Researcher: The target is a PIG-L family deacetylase.

Target sequence: MNILAIGAHWDDIELGCSLTLKKLKEKGHEIFTVVVCSSQYGKNEDEGMKEDDALECGLKSFDIIGANYIPTEKEPNSKLVYNKKIMQDMEIIASNKKIDCVFTHWFGDVNTDHKTTWEISRTAFRNVKNFFMYQSNSYSDNVNSFKPNYYFSFSNEEYKIKEKLLSQYINEWNRRKDRWSREIFERERYWGHISGNDYAEGFQTGKLVDFFV

Starting binder: MSKFFKIVKERRYGKNVLVKVKFSSEDVDEVMEAAKKLNKKRRKKGLLPVQVSKGVEGGVVLLFLFPDEKVKKEILKEMRRVLRRFRRRRRR

The two are predicted to dock like this:
């Protein structure tokens, strides 16, 4: 299969589905990645982390996964709005790479850039056979909860790579590793229990057609 | 001999080619605009874009991410043409 993971921001893919993508790569599938927003807020390029630093960190992370990053025109962080340009760019990627399977953000995410990325994905990938939604950060809203119904499971040994992938984003890692340890790694340990393994990454599914790993 | 720009670093990530390119301060905005116009044309042809961002090194270094080596060569050649024309306009 040709598999595309799309994230709103640098690190979202790694938080949500990185080990799943690595497992799929190891089984002989082609993995592509896209990040919609720059690390910078608004049109003022002096706000937020410099895109150069975020890009290089992300490319190192994707190289560890074995994923092929696809260059895009970036949108400002925190200001993503559904538009025809982004939707067409995603359609071009899906056609150009003959995408069979998509991993995107969960529709109920509290981050508006995440929800908008899902909205773009829903339209652009309407003809893609297999559609998965991940939650990157555990910032659930007070009304909805992410309820996975599909899991990719991992041993303790396999899961060690998760920390390596997230640590490529050196500034985010230094600020957030303790919070991620409690919020991301603990939920993935719980999902491991549900799936009969040490850890898992969990997804809500859309359409699945003849999906075999 | 005067060059329009200087490649200061190049690295590969799969097929992607990451290139740091130093421009004069007067040329940087013209290069950014030319890249946007080129991506508009590439989108109409169903082609993948070039990703360009400003670097941290004094704002005169641009970071290009090309989808492959062929696109790198084509785009850098186009940037030379753009800058040749732009510099002629400034002198006059």
């Amino acid at each position: 299969m040709n598999i595309l993971a799309i994230g709103a921001h640098w690190d979202d893919i790694e938080l949500g589905c990185s080990l799943t993508l690595k497992k799929l790569k190891e089984k002989g599938h082609e993995i592509f990645t896209v990040v919609v927003c720059s690390s910078q807020y608004g049109k003022n390029e002096d706000e937020g982390m410099k895109e150069d630093d975020a890009l290089e960190c992300g490319l190192k992370s994707f190289d560890i996964i074995g994923a092929n990053y696809i260059p895009t025109e970036k949108e400002p962080n925190s200001k993503l709005v559904y538009n025809k340009k982004i939707m067409q760019d995603m359609e071009i990627i899906a056609s150009n790479k003959k995408i069979d399977c998509v991993f995107t953000h969960w529709f109920g995410d509290v981050n508006t850039d995440h929800k908008t990325t899902w909205e773009i994905s829903r339209t652009a990938f309407r003809n893609v056979k297999n559609f998965f939604m991940y939650q990157s950060n555990s910032y659930s809203d007070n009304v909805n909860s992410f309820k996975p119904n599909y899991y990719f499971s991992f041993s303790n040994e396999e899961y060690k790579i998760k920390e390596k992938l997230l640590s490529q984003y050196i500034n985010e890692w230094n600020r957030r590793k303790d919070r991620w340890s409690r919020e991301i790694f603990e939920r993935e340990r719980y999902w491991g229990h549900i799936s009969g393994n040490d850890y898992a990454e969990g997804f809500q599914t859309g359409k699945l057609v003849d999906f075999f790993v | 001999m005067s060059k329009f720009f200087k490649i200061v670093k190049e690295r590969r990530y799969g097929k992607n080619v990451l290139v740091k390119v130093k421009f004069s301060s007067e040329d940087v905005d013209e290069v950014m605009e030319a890249a946007k116009k080129l991506n508009k044309k590439r989108r109409k042809k169903g082609l993948l874009p070039v990703q360009v961002s400003k670097g941290v090194e004094g704002g005169v270094v641009l970071l290009f991410l090309f989808p492959d080596e062929k696109v790198k060569k084509e785009i850098l050649k186009e940037m030379r043409r753009v800058l040749r024309r732009f510099r002629r306009r400034r002198r006059r």

Modeller: None of these binders has been made or tested, so every structure and binding effect here is a prediction.

Researcher: How is L18H+L48D expected to bind compared with the starting design?

Modeller: Likely worse, so the start remains the current lead. On the binder's second strand, His18 trades leucine's packing on target Glu56 for Leu55 and Leu59. Loop residue Asp48 gives up hydrophobic contact with target Ile70 for a salt bridge to Lys97. Either edit could be responsible.

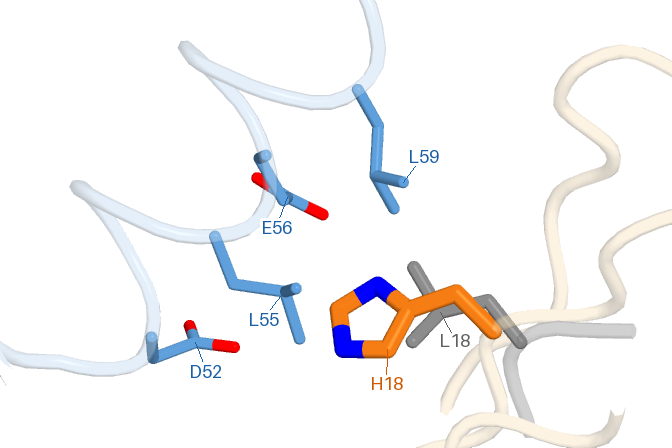
L18H beside target Leu55, Glu56 and Leu59, with the old side chain gray, the new one orange and target residues blue. Each close-up shows one of several predicted models, with close polar atoms joined by dashes; only those that persist from model to model count as bonds in the text.

Researcher: Would R11N+R43E+L63V lose grip on the target?

Modeller: Yes, its predicted grip loosens. The binder's helical Arg43 forms salt bridges with target Glu73 and Asp89; glutamate pairs with Lys85 instead but sits near Asp89, which may repel it. On the strands, Asn11 gains a hydrogen bond to target Glu56, and Val63 loses target Leu55.

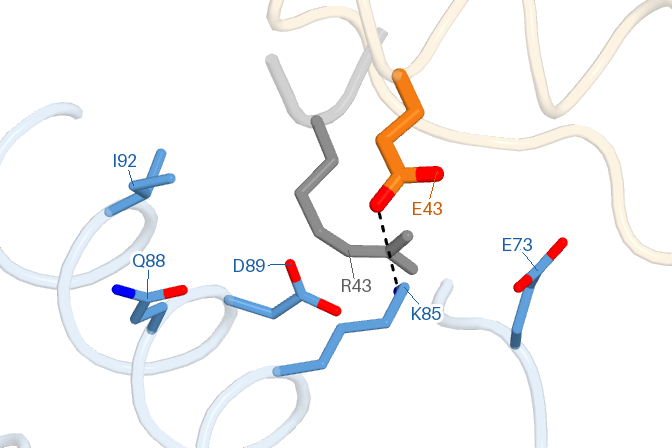
R43E near target Glu73, Lys85 and Asp89.

Researcher: Is binding lost with Q51V?

Modeller: No, predicted binding improves, making this the current lead. On the binder's third strand, glutamine hydrogen-bonds to target Tyr69 and the Thr72 backbone, whereas valine simply packs on Pro71 and Thr72. Valine's preference for strands may help, as may a new hydrogen bond from binder Tyr13 to target Glu56.

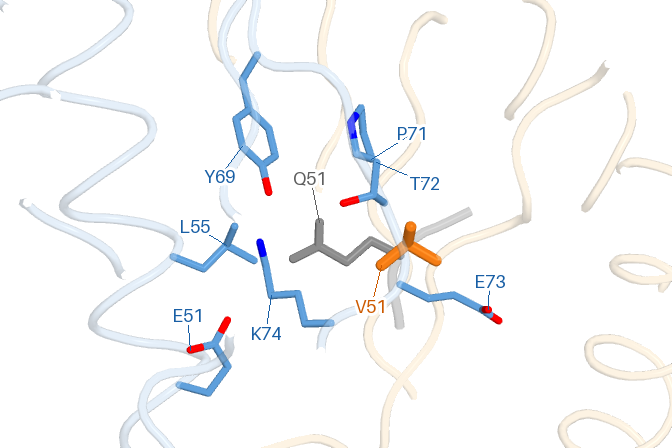
Q51V near target Tyr69, Pro71 and Thr72.

Researcher: Would V56S tighten or loosen the grip?

Modeller: Loosen it, in the model. The binder's loop valine only grazes target Asp52, and serine adds a backbone hydrogen bond there. However, binder Asn39 and Arg43 lose their polar links to target Glu73, and Tyr13 its bond to Glu56, which may outweigh the gain.

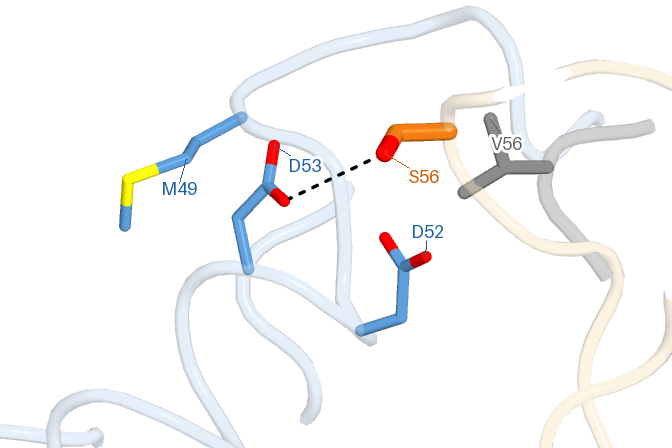
V56S beside target Asp52.

Researcher: What happens to binding when the binder carries P49M?

Modeller: It probably deteriorates sharply. The binder's Pro49 rests against target Glu73, and with methionine no reliable bound arrangement emerges. Proline's ring restricts the backbone, so it may hold this loop in shape.

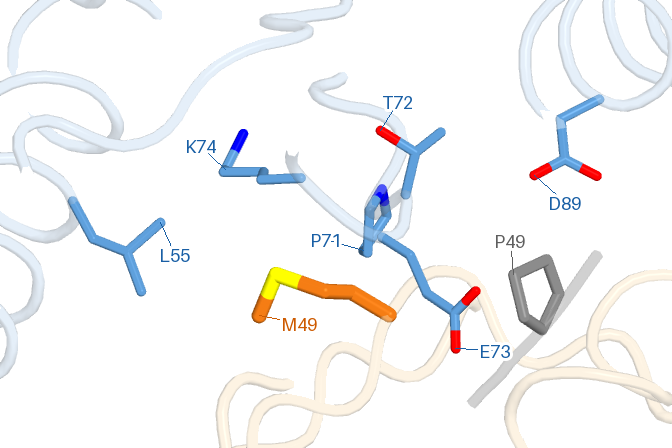
P49M overlaid on the earlier pose, near target Thr72 and Glu73.

Researcher: Would Y13Q be worth keeping?

Modeller: No, predicted binding declines steeply. The binder's first-strand tyrosine lies against target Leu59 and Lys60 and hydrogen-bonds to Glu56. Glutamine keeps Leu59 but reaches for Tyr69 and the Ala67 backbone as the binder shifts. The broad aromatic ring may help seat it on the target helix.

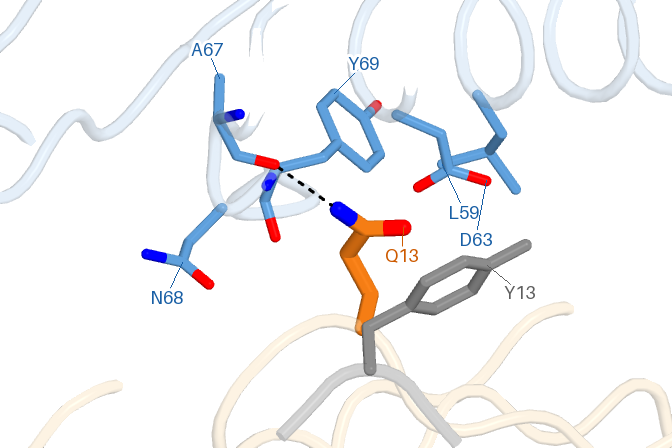
Y13Q near target Leu59, Ala67 and Tyr69, with the old binder overlaid on the new pose.

Researcher: How should L18K+R43K+L65Y compare with the current lead?

Modeller: Binding is likely impaired. Binder Lys18 gains salt bridges to target Asp52 and Glu56, but Lys43, though still positive, leaves Glu73 and Asp89 for Gln88 and Ile92. On the fourth strand, Tyr65 bonds to target Asp52 and loses Tyr69. The edits' separate effects are unknown.

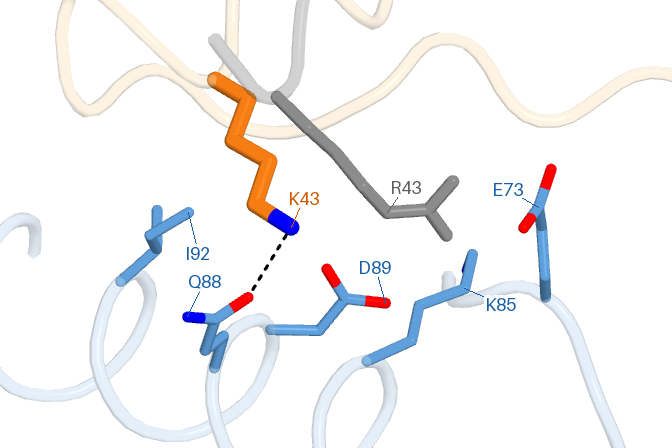
R43K near target Glu73, Gln88, Asp89 and Ile92.

Researcher: If N16H+L63Q+L65Y were made, would it lose grip?

Modeller: Yes, the modelled grip is far weaker. Binder His16 keeps asparagine's bond to the target's Tyr69 backbone, but neither it nor Tyr65 packs on that residue any longer. Binder Gln63 adds a hydrogen bond to target Asp52, which apparently fails to compensate.

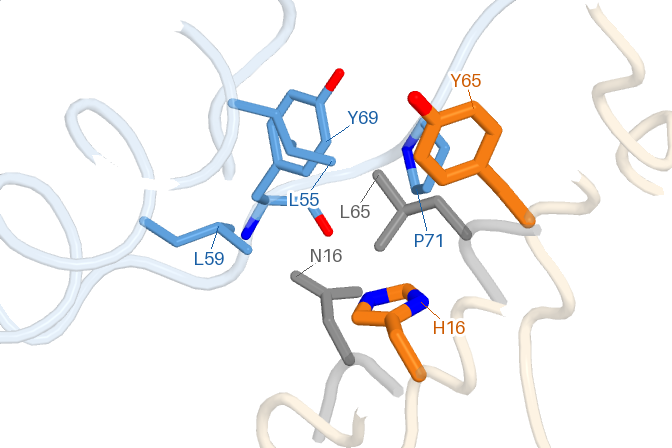
L65Y and N16H near target Leu55, Tyr69 and Pro71.

Researcher: Is binding lost with P49G?

Modeller: Yes, it is predicted to fall heavily. Where proline meets target Glu73, flexible glycine leaves no dependable docking. Since both a longer side chain and none at all fare badly, proline's rigidity is a plausible requirement.

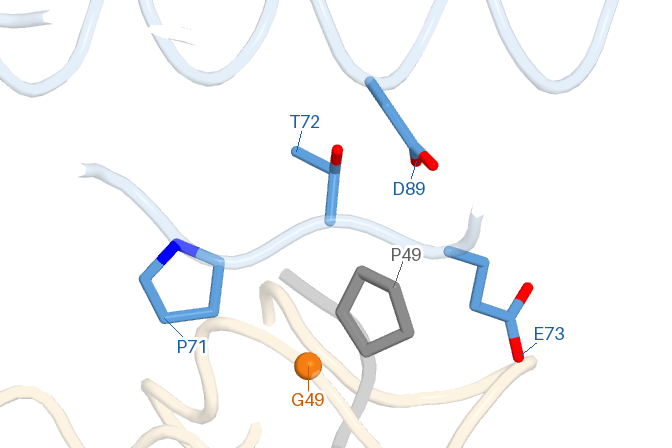
P49G overlaid on the earlier pose, near target Glu73 and Asp89.

Researcher: Does N16E+V51Q+V56S tighten or loosen the grip?

Modeller: It is predicted to tighten it, and becomes the current lead. The binder shifts, with Glu16 leaving target Tyr69 for a salt bridge to Lys97, and Arg11 pairing with target Asp63. Restored Gln51 regains its hydrogen bonds, while Ser56 has no lasting contact. Valine at 51 won earlier and Ser56 alone lost, so Glu16 or the combination may explain the gain.

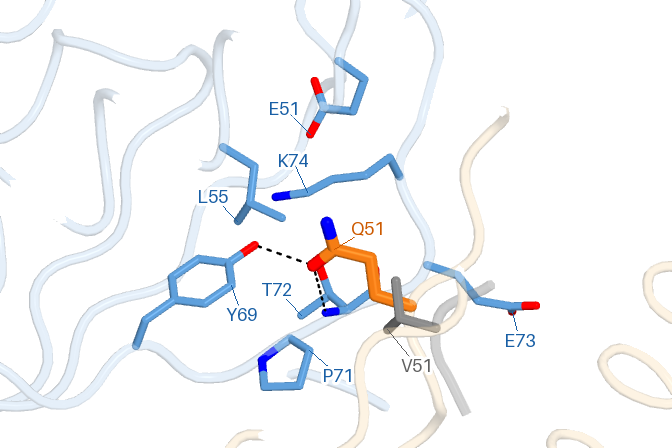
V51Q near target Tyr69, Pro71, Thr72 and Lys74.

Researcher: What happens with L18Y+R43A?

Modeller: Binding probably worsens greatly, and no trustworthy complex is predicted. Binder Leu18 now sits against target Leu59 and Pro71, where tyrosine may be too bulky. Alanine cannot replace Arg43's salt bridges to target Glu73 and Asp89. Either could be the cause.

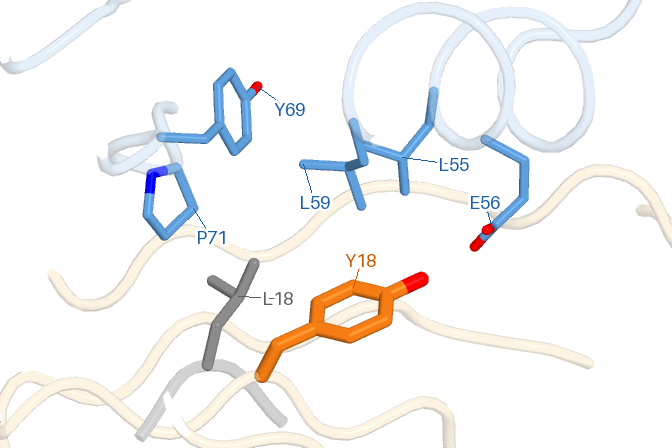
L18Y overlaid on the earlier pose, near target Leu59 and Pro71.

Researcher: Would G46L+L65M be worth adopting?

Modeller: No, expected binding drops markedly. In the binder's loop, Leu46 replaces glycine's backbone hydrogen bond to target Asn96 with packing, while Met65 keeps leucine's contact with target Pro71. Binder Tyr13 also loses target Tyr69. The loop may need glycine's backbone freedom, though that edit isn't isolated.

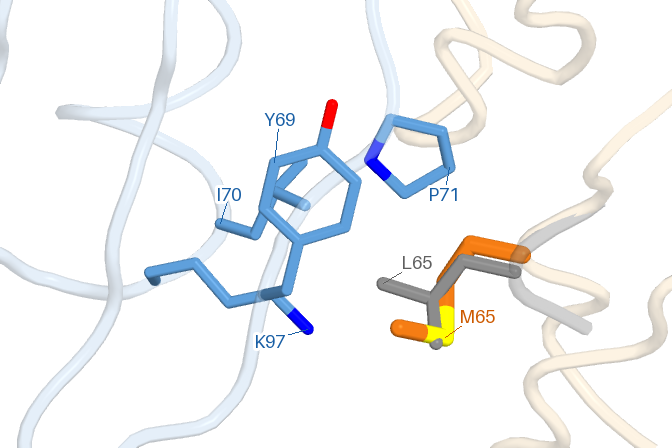
L65M beside target Tyr69, Ile70 and Pro71.

Researcher: What is the expected outcome of K9H+Y13N+K54S?

Modeller: Likely weaker binding than the current lead. On the binder's first strand, His9 forfeits lysine's salt bridge to target Glu56, and Asn13 bonds to target Asn68 but loses tyrosine's hold on Tyr69. Binder Ser54 gains a hydrogen bond to target Gln40, seemingly too little in exchange.

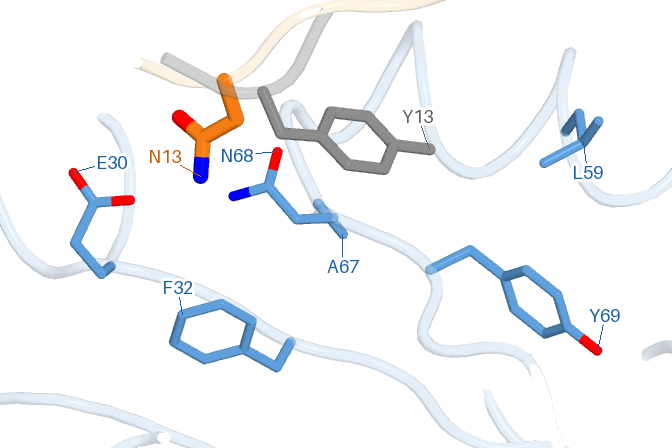
Y13N near target Asn68 and Tyr69.

Researcher: Would L65H lose grip?

Modeller: Yes, the computed grip loosens considerably. Histidine keeps leucine's contact with target Pro71, adds Ile70 and hydrogen-bonds to Asn68. But binder Tyr13 loses target Tyr69, and Leu48 loses Ile92, suggesting that a polar ring here disturbs the surrounding fit.

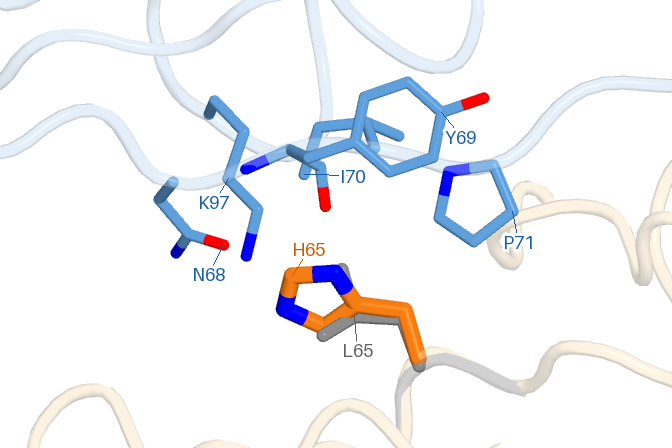
L65H near target Asn68, Ile70 and Pro71.

Researcher: Is binding lost with K9Y+Q51I+L63S?

Modeller: Yes, the predicted decline is large, and the binder shifts. Its Tyr9 reduces the salt bridge with target Glu56 to a hydrogen bond and packing. Ile51 cannot make glutamine's bonds to target Tyr69 and Thr72. Small, polar Ser63 abandons leucine's contacts with target Leu55, Tyr69 and Pro71, plausibly leaving a hydrophobic patch uncovered.

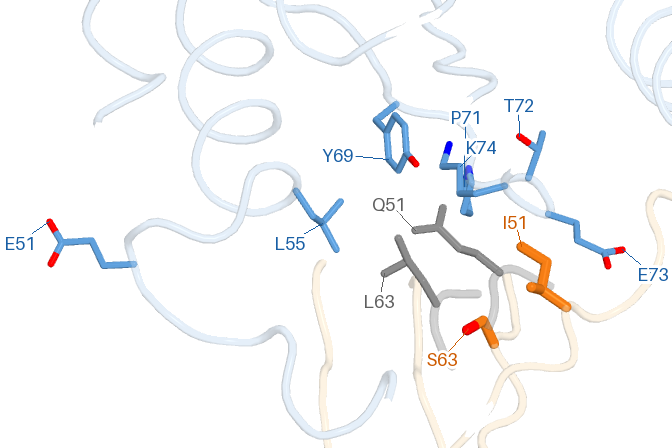
Q51I and L63S near target Leu55, Tyr69, Pro71 and Thr72.

Researcher: Would L63V+F64L tighten or loosen the grip?

Modeller: Tighten it, by prediction, so both edits stay. On the fourth strand, Val63 retains only target Pro71, and position 64 skims that proline with either side chain. Binder Leu18 now reaches target Tyr69, and Lys20 reaches Leu55, perhaps because valine leaves room. Neither edit earns sole credit, and L63V appeared in an earlier losing variant.

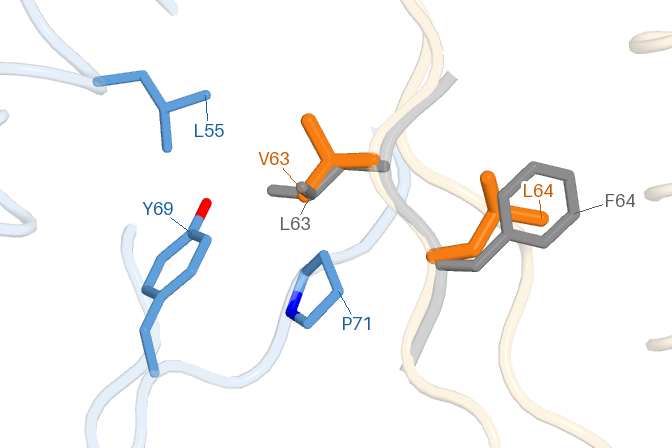
L63V and F64L near target Leu55, Tyr69 and Pro71.

Researcher: Which design is best overall?

Modeller: That last variant, which differs from the start by N16E+V56S+L63V+F64L. It is predicted to bind far better, with a confidently modelled interface.

Its sequence is: MSKFFKIVKERRYGKEVLVKVKFSSEDVDEVMEAAKKLNKKRRKKGLLPVQVSKGSEGGVVLVLLFPDEKVKKEILKEMRRVLRRFRRRRRR

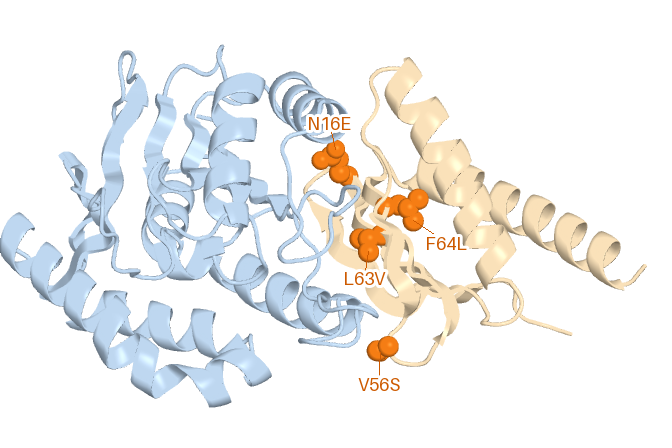
The whole final complex, with the target pale blue, the binder pale orange and side chains that differ from the start as orange spheres.

Researcher: What does this target want from a binder?

Modeller: The predictions favor a hydrophobic center ringed by matched charges. Aliphatic side chains at binder positions 18, 63 and 65 gather on target Pro71, with Leu18 also covering Leu59 and Tyr69. Binder Tyr13 lies against target Asn68 and Tyr69, and Leu48 meets Ile92 and Ile93, next to the rigid Pro49. Position 51 accepts glutamine for hydrogen bonding or valine for packing, depending on context.

Around that center, binder Lys9, Arg11 and Lys20 face the acidic helix bearing target Asp52, Glu56 and Asp63. Binder Arg43 pairs with target Glu73 and Asp89, and Glu16 with Lys97.

The clearest things to avoid are replacing Pro49, swapping Tyr13 for glutamine and putting histidine at 65. Every variant altering Arg43 or Leu18 also fares worse, though always alongside other edits. In these models, a new hydrogen bond seldom makes up for disturbed packing or lost salt bridges.